Minibinder variants against a bacterial CBS domain-containing protein

The target is a CBS domain-containing protein from bacteria, with this sequence: MGGYDAAAIRQLVEHSAAAGTLDRQNHEALAGALDLQTLTLGDLLPQGQHPVKVAPDADVEAVQNAAACSGHLRILVQPDHTPESVPGVVHVRDTLTMEPSAPIQPLIQQALTLPSTTPLHEALASMRRNSRQLAAVTQDNRFTGVVTLTDVLRGVLPRAA

The starting design is an 84-residue minibinder: MDEEEKKAKKYLKEIRKVLKRLSKKGNDKLSRVVDRLFDYFEERFRNGKLTAKQIEKRLKLIEKFPDDIIDWLKDLEEEEEEIE

This is the structural model for those sequences.
């Protein structure tokens, strides 16, 4: 199945309007396809959630265990008592030359943070511009979840049947 | 030779093998970084700073994320050149 081409879809709508005919099923399909271009990061939650995180006082071994169990290369860092705080991120590869008991604080990076109202195409551009594979999503400056670049790409492109 | 040491030597050999395979996708300078990493892991084991099980875990992480490990090796190589 070919994907939706926004330019081709727009031309179909304009051509149908000029001809004076657009049946209800085609109109509904075209409107649905165009609505995919208005999705926001908030629309991807909760599927963008990463269930695995560690506390800021964790050690390298805890991060490596979390990565091994989850299959995620990037592990969130957040205090248990402040789930609304924007988490940090530790990349597992940075731990490979450290002792298992070493603290992770020096490895914690600030997450790219984007509002939940951010359109997917803007989120994609921001993540690509900043070379980030993961973004923390906020609503009213409170952390509500995470999305990956893969999550965003799947949301921008039409799904094959 | 005890079982812990046998396991550690096996996993260290596998780490070196995997890192060498990955370094061939980079450049010749990455081979020296791989040799230094092998020596580092071996020294950590000899000094009781890593167990065989912890070495195995690192092997599995290295195997699971090959593209990220290649980038990591390049970053380590660049850091080494800046020190020199």
């Amino acid at each position: 199945m070919g994907g939706y081409d926004a330019a081709a879809i727009r031309q179909l709508v304009e051509h149908s309007a000029a001809a004076g005919t657009l049946d209800r099923q085609n109109h509904e399909a075209l409107a649905g396809a165009l609505d995919l271009q208005t999705l926001t990061l908030g629309d991807l939650l909760p599927q963008g959630q990463h269930p695995v995180k560690v506390a800021p006082d964790a050690d390298v071994e805890a991060v490596q265990n979390a990565a091994a169990c989850s299959g995620h290369l990037r592990i969130l860092v957040q205090p248990d008592h402040t789930p609304e705080s924007v988490p940090g991120v530790v990349h597992v590869r940075d731990t490979l030359t450290m002792e298992p008991s070493a603290p992770i604080q020096p490895l914690i990076q600030q997450a790219l943070t984007l509002p939940s109202t951010t359109p997917l195409h803007e989120a994609l551009a921001s993540m690509r511009r900043n070379s980030r594979q993961l973004a923390a999503v906020t609503q009213d400056n409170r952390f509500t979840g995470v999305v990956t670049l893969t999550d965003v790409l799947r949301g921008v492109l039409p799904r094959a049947a | 030779m005890d079982e812990e040491e046998k396991k550690a030597k096996k996993y260290l050999k596998e780490i070196r093998k995997v890192l060498k395979r990955l370094s061939k996708k980079g450049n010749d300078k990455l081979s020296r970084v791989v040799d230094r990493l092998f020596d580092y892991f071996e020294e950590r084991f000899r000094n009781g700073k890593l167990t065989a099980k912890q070495i195995e875990k690192r092997l599995k992480l290295i195997e699971k994320f090959p593209d990220d490990i290649i980038d990591w090796l390049k970053d380590l190589e660049e850091e080494e050149e800046e020190i020199e």

Every structure and every effect on binding described here is a computed prediction, not a measurement.

The first variant, F41H, is predicted to impair binding. In the starting design, Phe41 in the binder's second helix rests against the target's Leu96. Histidine trades that contact for a hydrogen bond to the backbone of the same leucine, and the binder's Lys64 picks up one to the backbone of target Ala68. The likely reading is that these bonds do not make up for placing a polar ring beside a hydrophobic side chain. Phe41 stays.

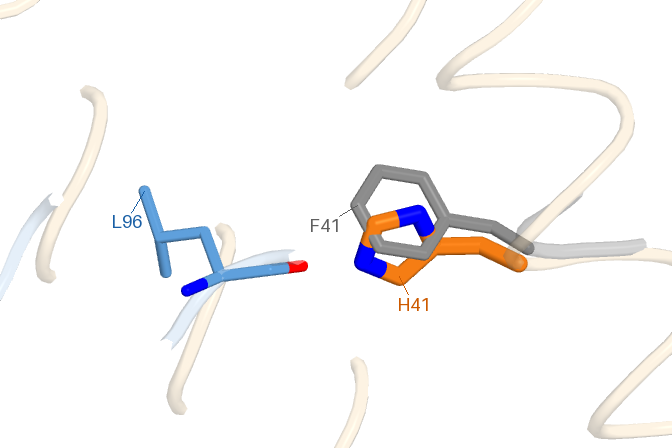
F41H beside target Leu96, with the old side chain in gray, the new one in orange and the target in blue. Throughout, dashed lines are the polar contacts of just the one model drawn; the description keeps to bonds found in a majority of the models.

With R44K/D68E, predicted affinity increases. Lysine at binder position 44, in the second helix, keeps the salt bridge that arginine made with target Glu99 and also lies against that residue, although the binder's Lys49 loses its own bridge to it. In the fourth helix, Asp68 touched target Leu73 and made a backbone hydrogen bond with Arg93. Glu68, one carbon longer, contacts the target's Leu73, His91 and Arg93, with a hydrogen bond to the histidine and a salt bridge to the arginine. Extra reach is a plausible source of the gain, but the two substitutions are not separated. Both are carried forward in what is now the best design so far.

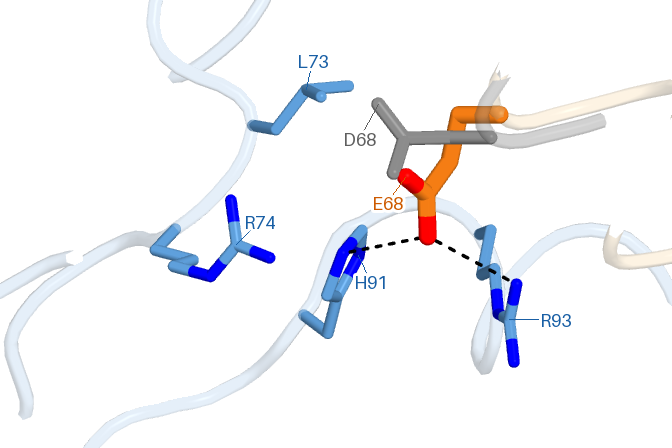
D68E with target Leu73, Arg74, His91 and Arg93.

Adding L61I/F65H makes the modelled interaction stronger again. Leu61, in the binder's third helix, lay against the target's Gln64, Ala67 and Val92, and isoleucine keeps Gln64 and Val92. In the following loop, Phe65 rested on target Gly71 and Leu73. Histidine still covers Leu73 and adds a hydrogen bond to the backbone of Gly71, which a phenyl ring cannot make. Nearby, the binder's Glu68 gains a salt bridge to target Arg74. This variant alone cannot divide the credit, and both substitutions join the best design so far.

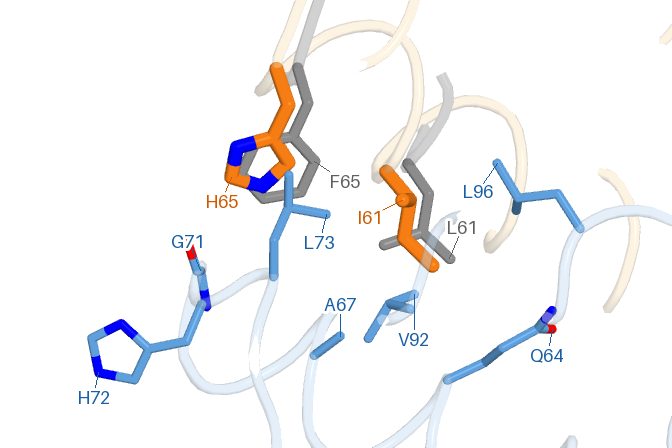
L61I/F65H among target Gln64, Ala67, Gly71, Leu73, Val92 and Leu96.

E5G/R58Q is predicted to diminish binding sharply, and the binder can no longer be placed on the target with confidence. Glu5, in the binder's first helix, has no steady contact with the target, though glycine could loosen that helix. Arg58, in the third helix, is closely engaged: it lies against the target's Gln64 and Leu96 and hydrogen-bonds to Gln64 and to the backbone of Leu96 and Met98. That makes the arginine the more likely cause. Neither substitution is kept.

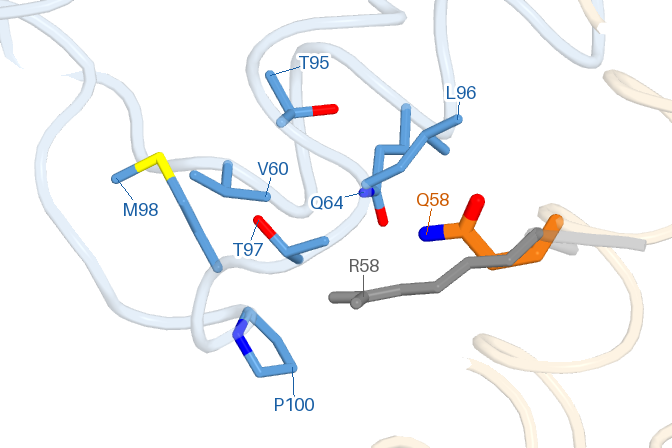
R58Q with target Gln64, Leu96, Met98 and their neighbours.

R58Q on its own is also predicted to bind far more weakly, again without a reliable bound structure. Replacing the binder's arginine is therefore enough, with no change at position 5. Glutamine can donate hydrogen bonds, but it is shorter and uncharged, and it probably cannot span the target's Gln64 and the backbone carbonyls of Leu96 and Met98 as arginine does. Arg58 is retained.

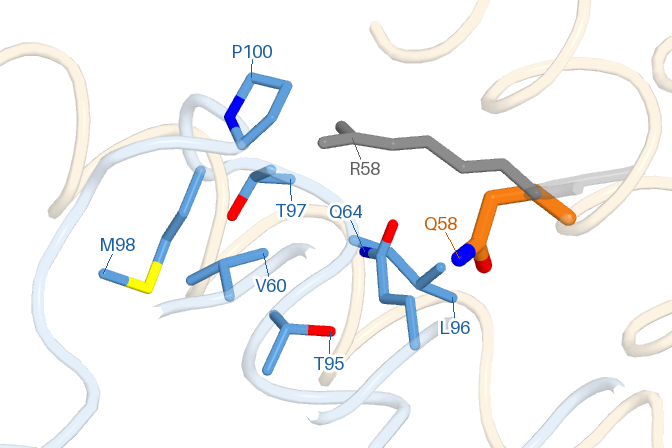
R58Q, laid onto the earlier design's pose, near target Gln64, Leu96 and Met98.

Under Y40E/R58A, predicted affinity falls steeply and the binding mode becomes uncertain. Alanine has none of the reach or hydrogen-bonding groups of the binder's Arg58. Glutamate, in the second helix, removes the ring of Tyr40, which sat on target Thr97 and hydrogen-bonded to its backbone. Given the R58Q result, losing the arginine could explain the whole effect, so little can be concluded about Glu40. The pair is dropped.

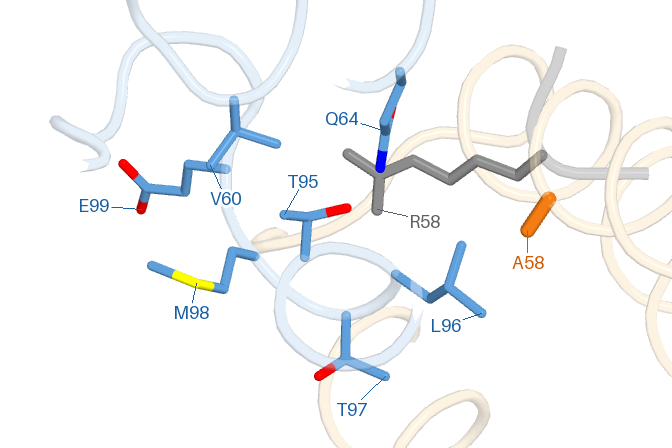
R58A with target Gln64, Leu96, Thr97, Met98 and their neighbours.

Y40F leaves predicted binding essentially unchanged. Without the hydroxyl, binder residue 40 loses its hydrogen bond to the backbone of target Thr97, but the ring stays on Thr97 and also touches Met98. The binder's Lys44 settles against target Glu99 as well. The hydrogen bond thus seems dispensable, or at least replaceable by a little more packing. With nothing gained, Tyr40 remains.

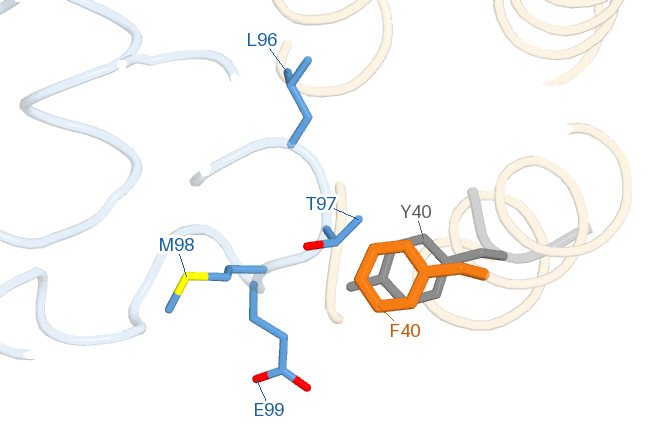
Y40F beside target Leu96, Thr97, Met98 and Glu99.

K49Y/Q54H is predicted to impair binding severely. Lys49, in the binder loop between the second and third helices, forms a salt bridge with target Glu99 in the best design so far, whereas tyrosine only leans on that residue. At position 54, in the binder's third helix, histidine keeps glutamine's hydrogen bond to target Glu61 and its contact with Pro100, and lies against Glu61 too. The lost charge pair may contribute, but such modest contact changes do not account for so large a drop. Both substitutions are discarded.

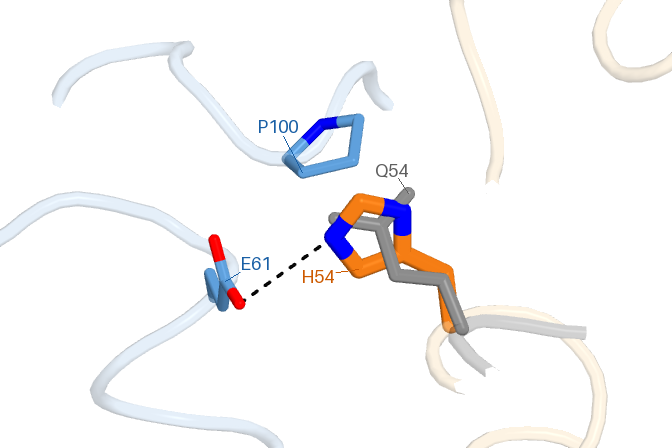
Q54H with target Glu61 and Pro100.

The modelled interaction also gets much weaker with Q54E/I69Y, which yields no dependable placement of the binder. Glutamate removes the amide with which the binder's Gln54 hydrogen-bonds to target Glu61, and would set a negative charge beside that acid. Ile69, in the binder's fourth helix, only grazes target Leu96, and a bulky tyrosine there might disturb the binder's own packing. Either could be responsible, and neither goes forward.

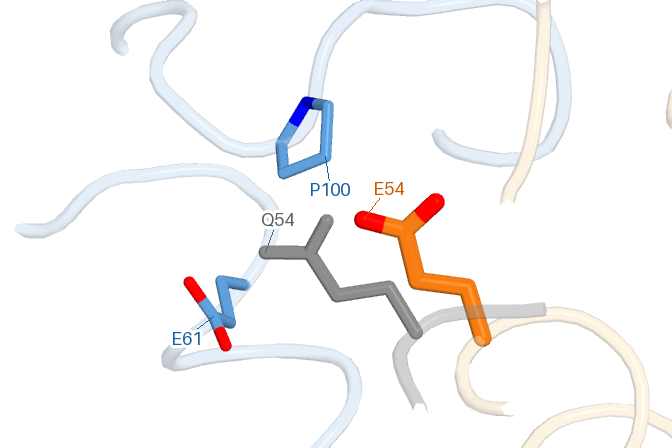
Q54E with target Glu61 and Pro100.

I61T/I62Y brings a large decrease in predicted affinity and leaves the complex poorly defined. Both positions lie in the binder's third helix. Ile61 contacts the target's Gln64 and Val92, and threonine would offer them a smaller, more polar surface. Ile62 has only marginal contact with target Leu96, so tyrosine may be more than the space around it can take. These remain untangled guesses about a paired change, and both isoleucines stay.

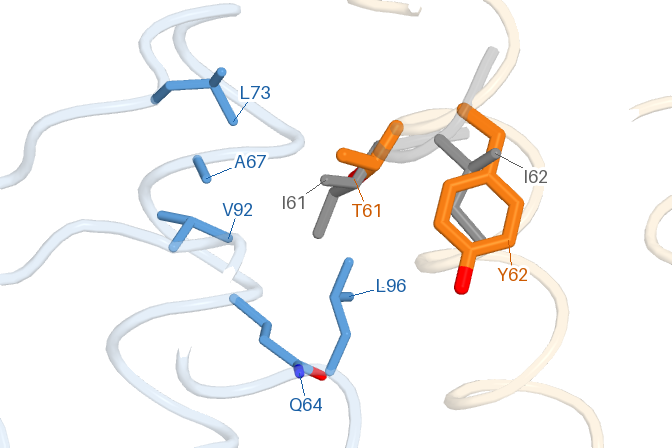
I61T/I62Y, laid onto the earlier design's pose, near target Gln64, Ala67, Leu73, Val92 and Leu96.

F41I/K44N is predicted to bind much more weakly, with no trustworthy structure from which to read new contacts. Asparagine is too short and lacks the charge to reproduce the salt bridge from the binder's Lys44 to target Glu99. Phe41 now only brushes target Leu96, but its ring may also support the binder's fold in a way that isoleucine does not. The variant cannot distinguish these explanations and is set aside.

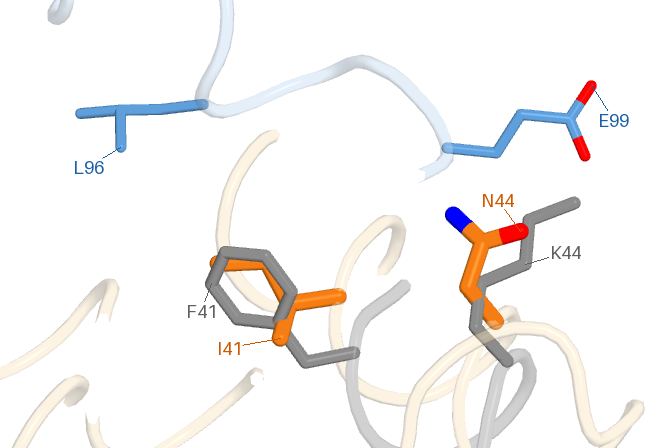
F41I/K44N with target Leu96 and Glu99.

H65F, which restores the starting residue in that binder loop, is predicted to diminish binding. Phenylalanine still rests on target Leu73 but gives up the hydrogen bond to the Gly71 backbone. Elsewhere, the binder's Arg58 loses its hydrogen bond to target Gln64, and Lys57 stops packing against target Asn65. This isolates one half of L61I/F65H and shows that histidine is favored in this background, probably because it both covers the leucine and satisfies a backbone polar group. His65 is kept.

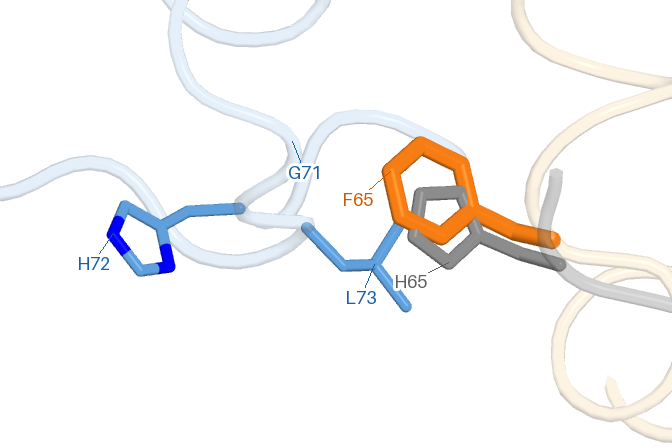
H65F with target Gly71, His72 and Leu73.

K57V is predicted to boost binding. In the binder's third helix, Lys57 made a salt bridge with target Glu61, hydrogen-bonded to Asn65 and lay along Gln64, Asn65 and Ala68. Valine keeps only the contact with Gln64. Meanwhile the binder's Ile61 reaches target Ala68, and its Glu68 comes to rest on target His91 while losing a backbone hydrogen bond with Arg93. The shorter side chain may let the neighbouring surfaces sit closer, and the lysine's polar contacts may have been worth little in competition with water. This variant becomes the best design so far.

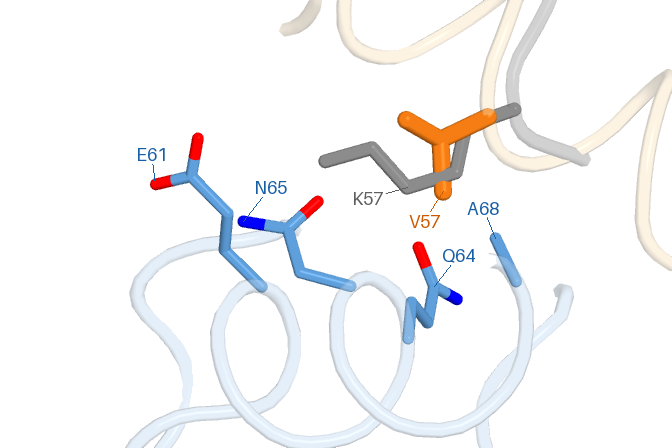
K57V with target Glu61, Gln64, Asn65 and Ala68.

Predicted affinity decreases with Y40V/K64Y. Valine at binder position 40 makes no steady contact with the target, so both the packing and the hydrogen bond at Thr97 disappear. Tyrosine at position 64, late in the binder's third helix, touches target Gly71 just as lysine did. The binder's Phe41 gains contact with target Leu96, but Ile61 loses target Ala68 and Glu68 no longer rests on target His91. Since Y40F was tolerated, the missing ring is a reasonable suspect, though Tyr64 may share the blame. Neither is adopted.

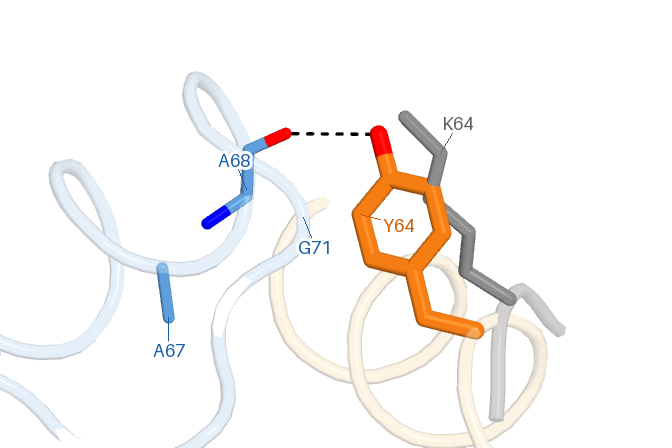
K64Y with target Ala67, Ala68 and Gly71.

K49I/L50A, in the loop after the binder's second helix, is predicted to impair binding. Lys49 by now has only slight contact with the target's Glu99 and Pro100, and isoleucine packs against Glu99. Leu50 sat on Pro100, which alanine hardly reaches, and the binder's Arg58 also loses its packing against target Leu96. Uncovering the proline ring plausibly costs more than Ile49 adds, although the two effects are not separated. The loop stays as it was.

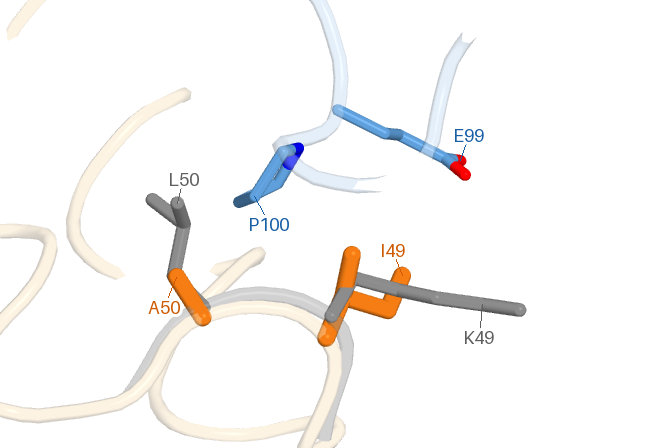
K49I/L50A with target Glu99 and Pro100.

With Y40N/E68W, the modelled interaction gets weaker. Asparagine at binder position 40 scarcely meets target Thr97. Tryptophan at position 68 lies on the target's Leu73, Arg93 and Leu96, but gives up glutamate's contact and hydrogen bond with His91. The changes spread through the binder: Lys44 trades its salt bridge with target Glu99 for a hydrogen bond to the Thr97 backbone, Arg58 no longer packs against target Gln64, and Trp72 leaves Thr97. Either substitution could drive this, and the pair is not kept.

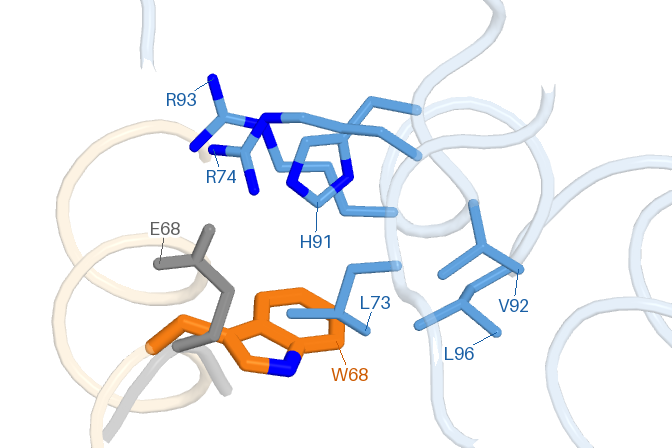
E68W with target Leu73, Arg74, His91, Val92, Arg93 and Leu96.

Q54N makes no appreciable difference to predicted affinity. The shorter amide at binder position 54 still hydrogen-bonds to target Glu61 and touches Pro100, losing only the packing against Glu61. The site appears to accept a neutral amide of either length. Gln54 stays.

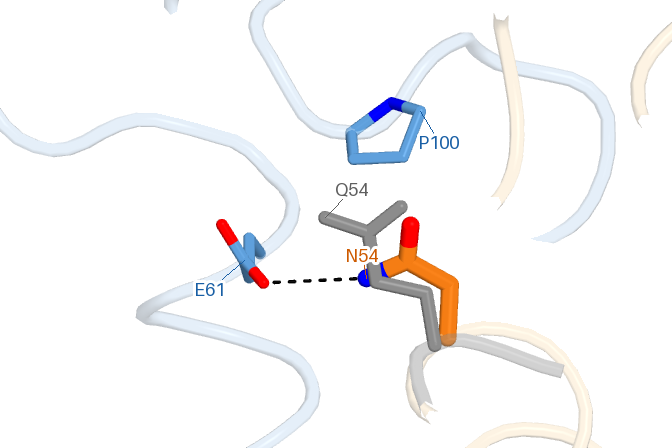
Q54N with target Glu61 and Pro100.

E68R is predicted to diminish binding drastically, and no convincing bound arrangement emerges. The binder's Glu68 lay against the target's Leu73, His91 and Arg93 and hydrogen-bonded to His91. Arginine would put a long, positively charged side chain beside target Arg93 and Arg74, so repulsion is a likely cause. That fits the earlier gain in the variant that introduced glutamate here. Glu68 is retained.

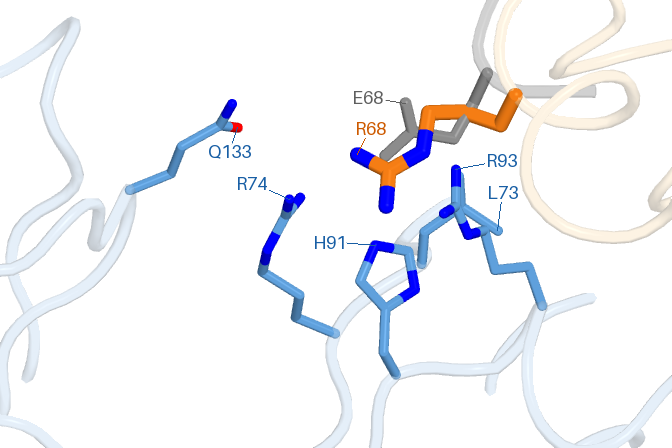
E68R, laid onto the earlier design's pose, near target Leu73, Arg74, His91, Arg93 and Gln133.

The best design overall carries R44K/K57V/L61I/F65H/D68E. It is predicted to bind far more tightly than the starting design, and its interface is modelled with confidence. Its sequence is: MDEEEKKAKKYLKEIRKVLKRLSKKGNDKLSRVVDRLFDYFEEKFRNGKLTAKQIEVRLKIIEKHPDEIIDWLKDLEEEEEEIE

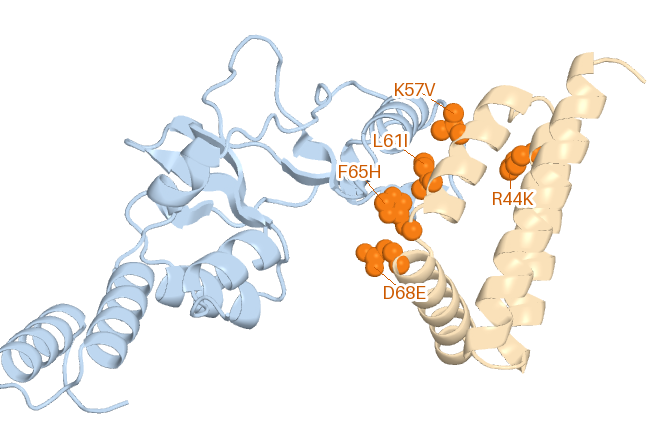
The final complex, with the target in pale blue, the binder in pale orange and the side chains that differ from the start as orange spheres.

The predictions favor a binder anchored by arginine at position 58, bonded to the target's Gln64 and the backbone of Leu96 and Met98, and by glutamate at 68, facing the target's His91 and Arg93. They favor histidine at 65, which covers target Leu73 and bonds to the Gly71 backbone, and compact valine over lysine at 57, beside target Gln64. The binder's Ile61 supplies a hydrophobic surface for the target's Ala67, Ala68 and Val92. Its Trp72 lies across target Arg93, Leu96 and Thr97, and its Asp75 pairs with Arg93, though neither of these binder positions was varied.

On the other side of the interface, the predictions accept tyrosine or phenylalanine at binder position 40 over target Thr97, prefer phenylalanine to histidine at 41 near target Leu96, and accept either neutral amide at 54 beside target Glu61. Paired substitutions suggest, less firmly, keeping a positive charge at 44 for target Glu99 and leucine at 50 for target Pro100. The clearest things to avoid are shortening the binder's Arg58 and putting a positive charge at 68. Small side chains at 40, an acid at 54, a polar residue at 61 and bulky rings at 62 or 69 also appear only in variants predicted to bind more weakly, although none was tried alone.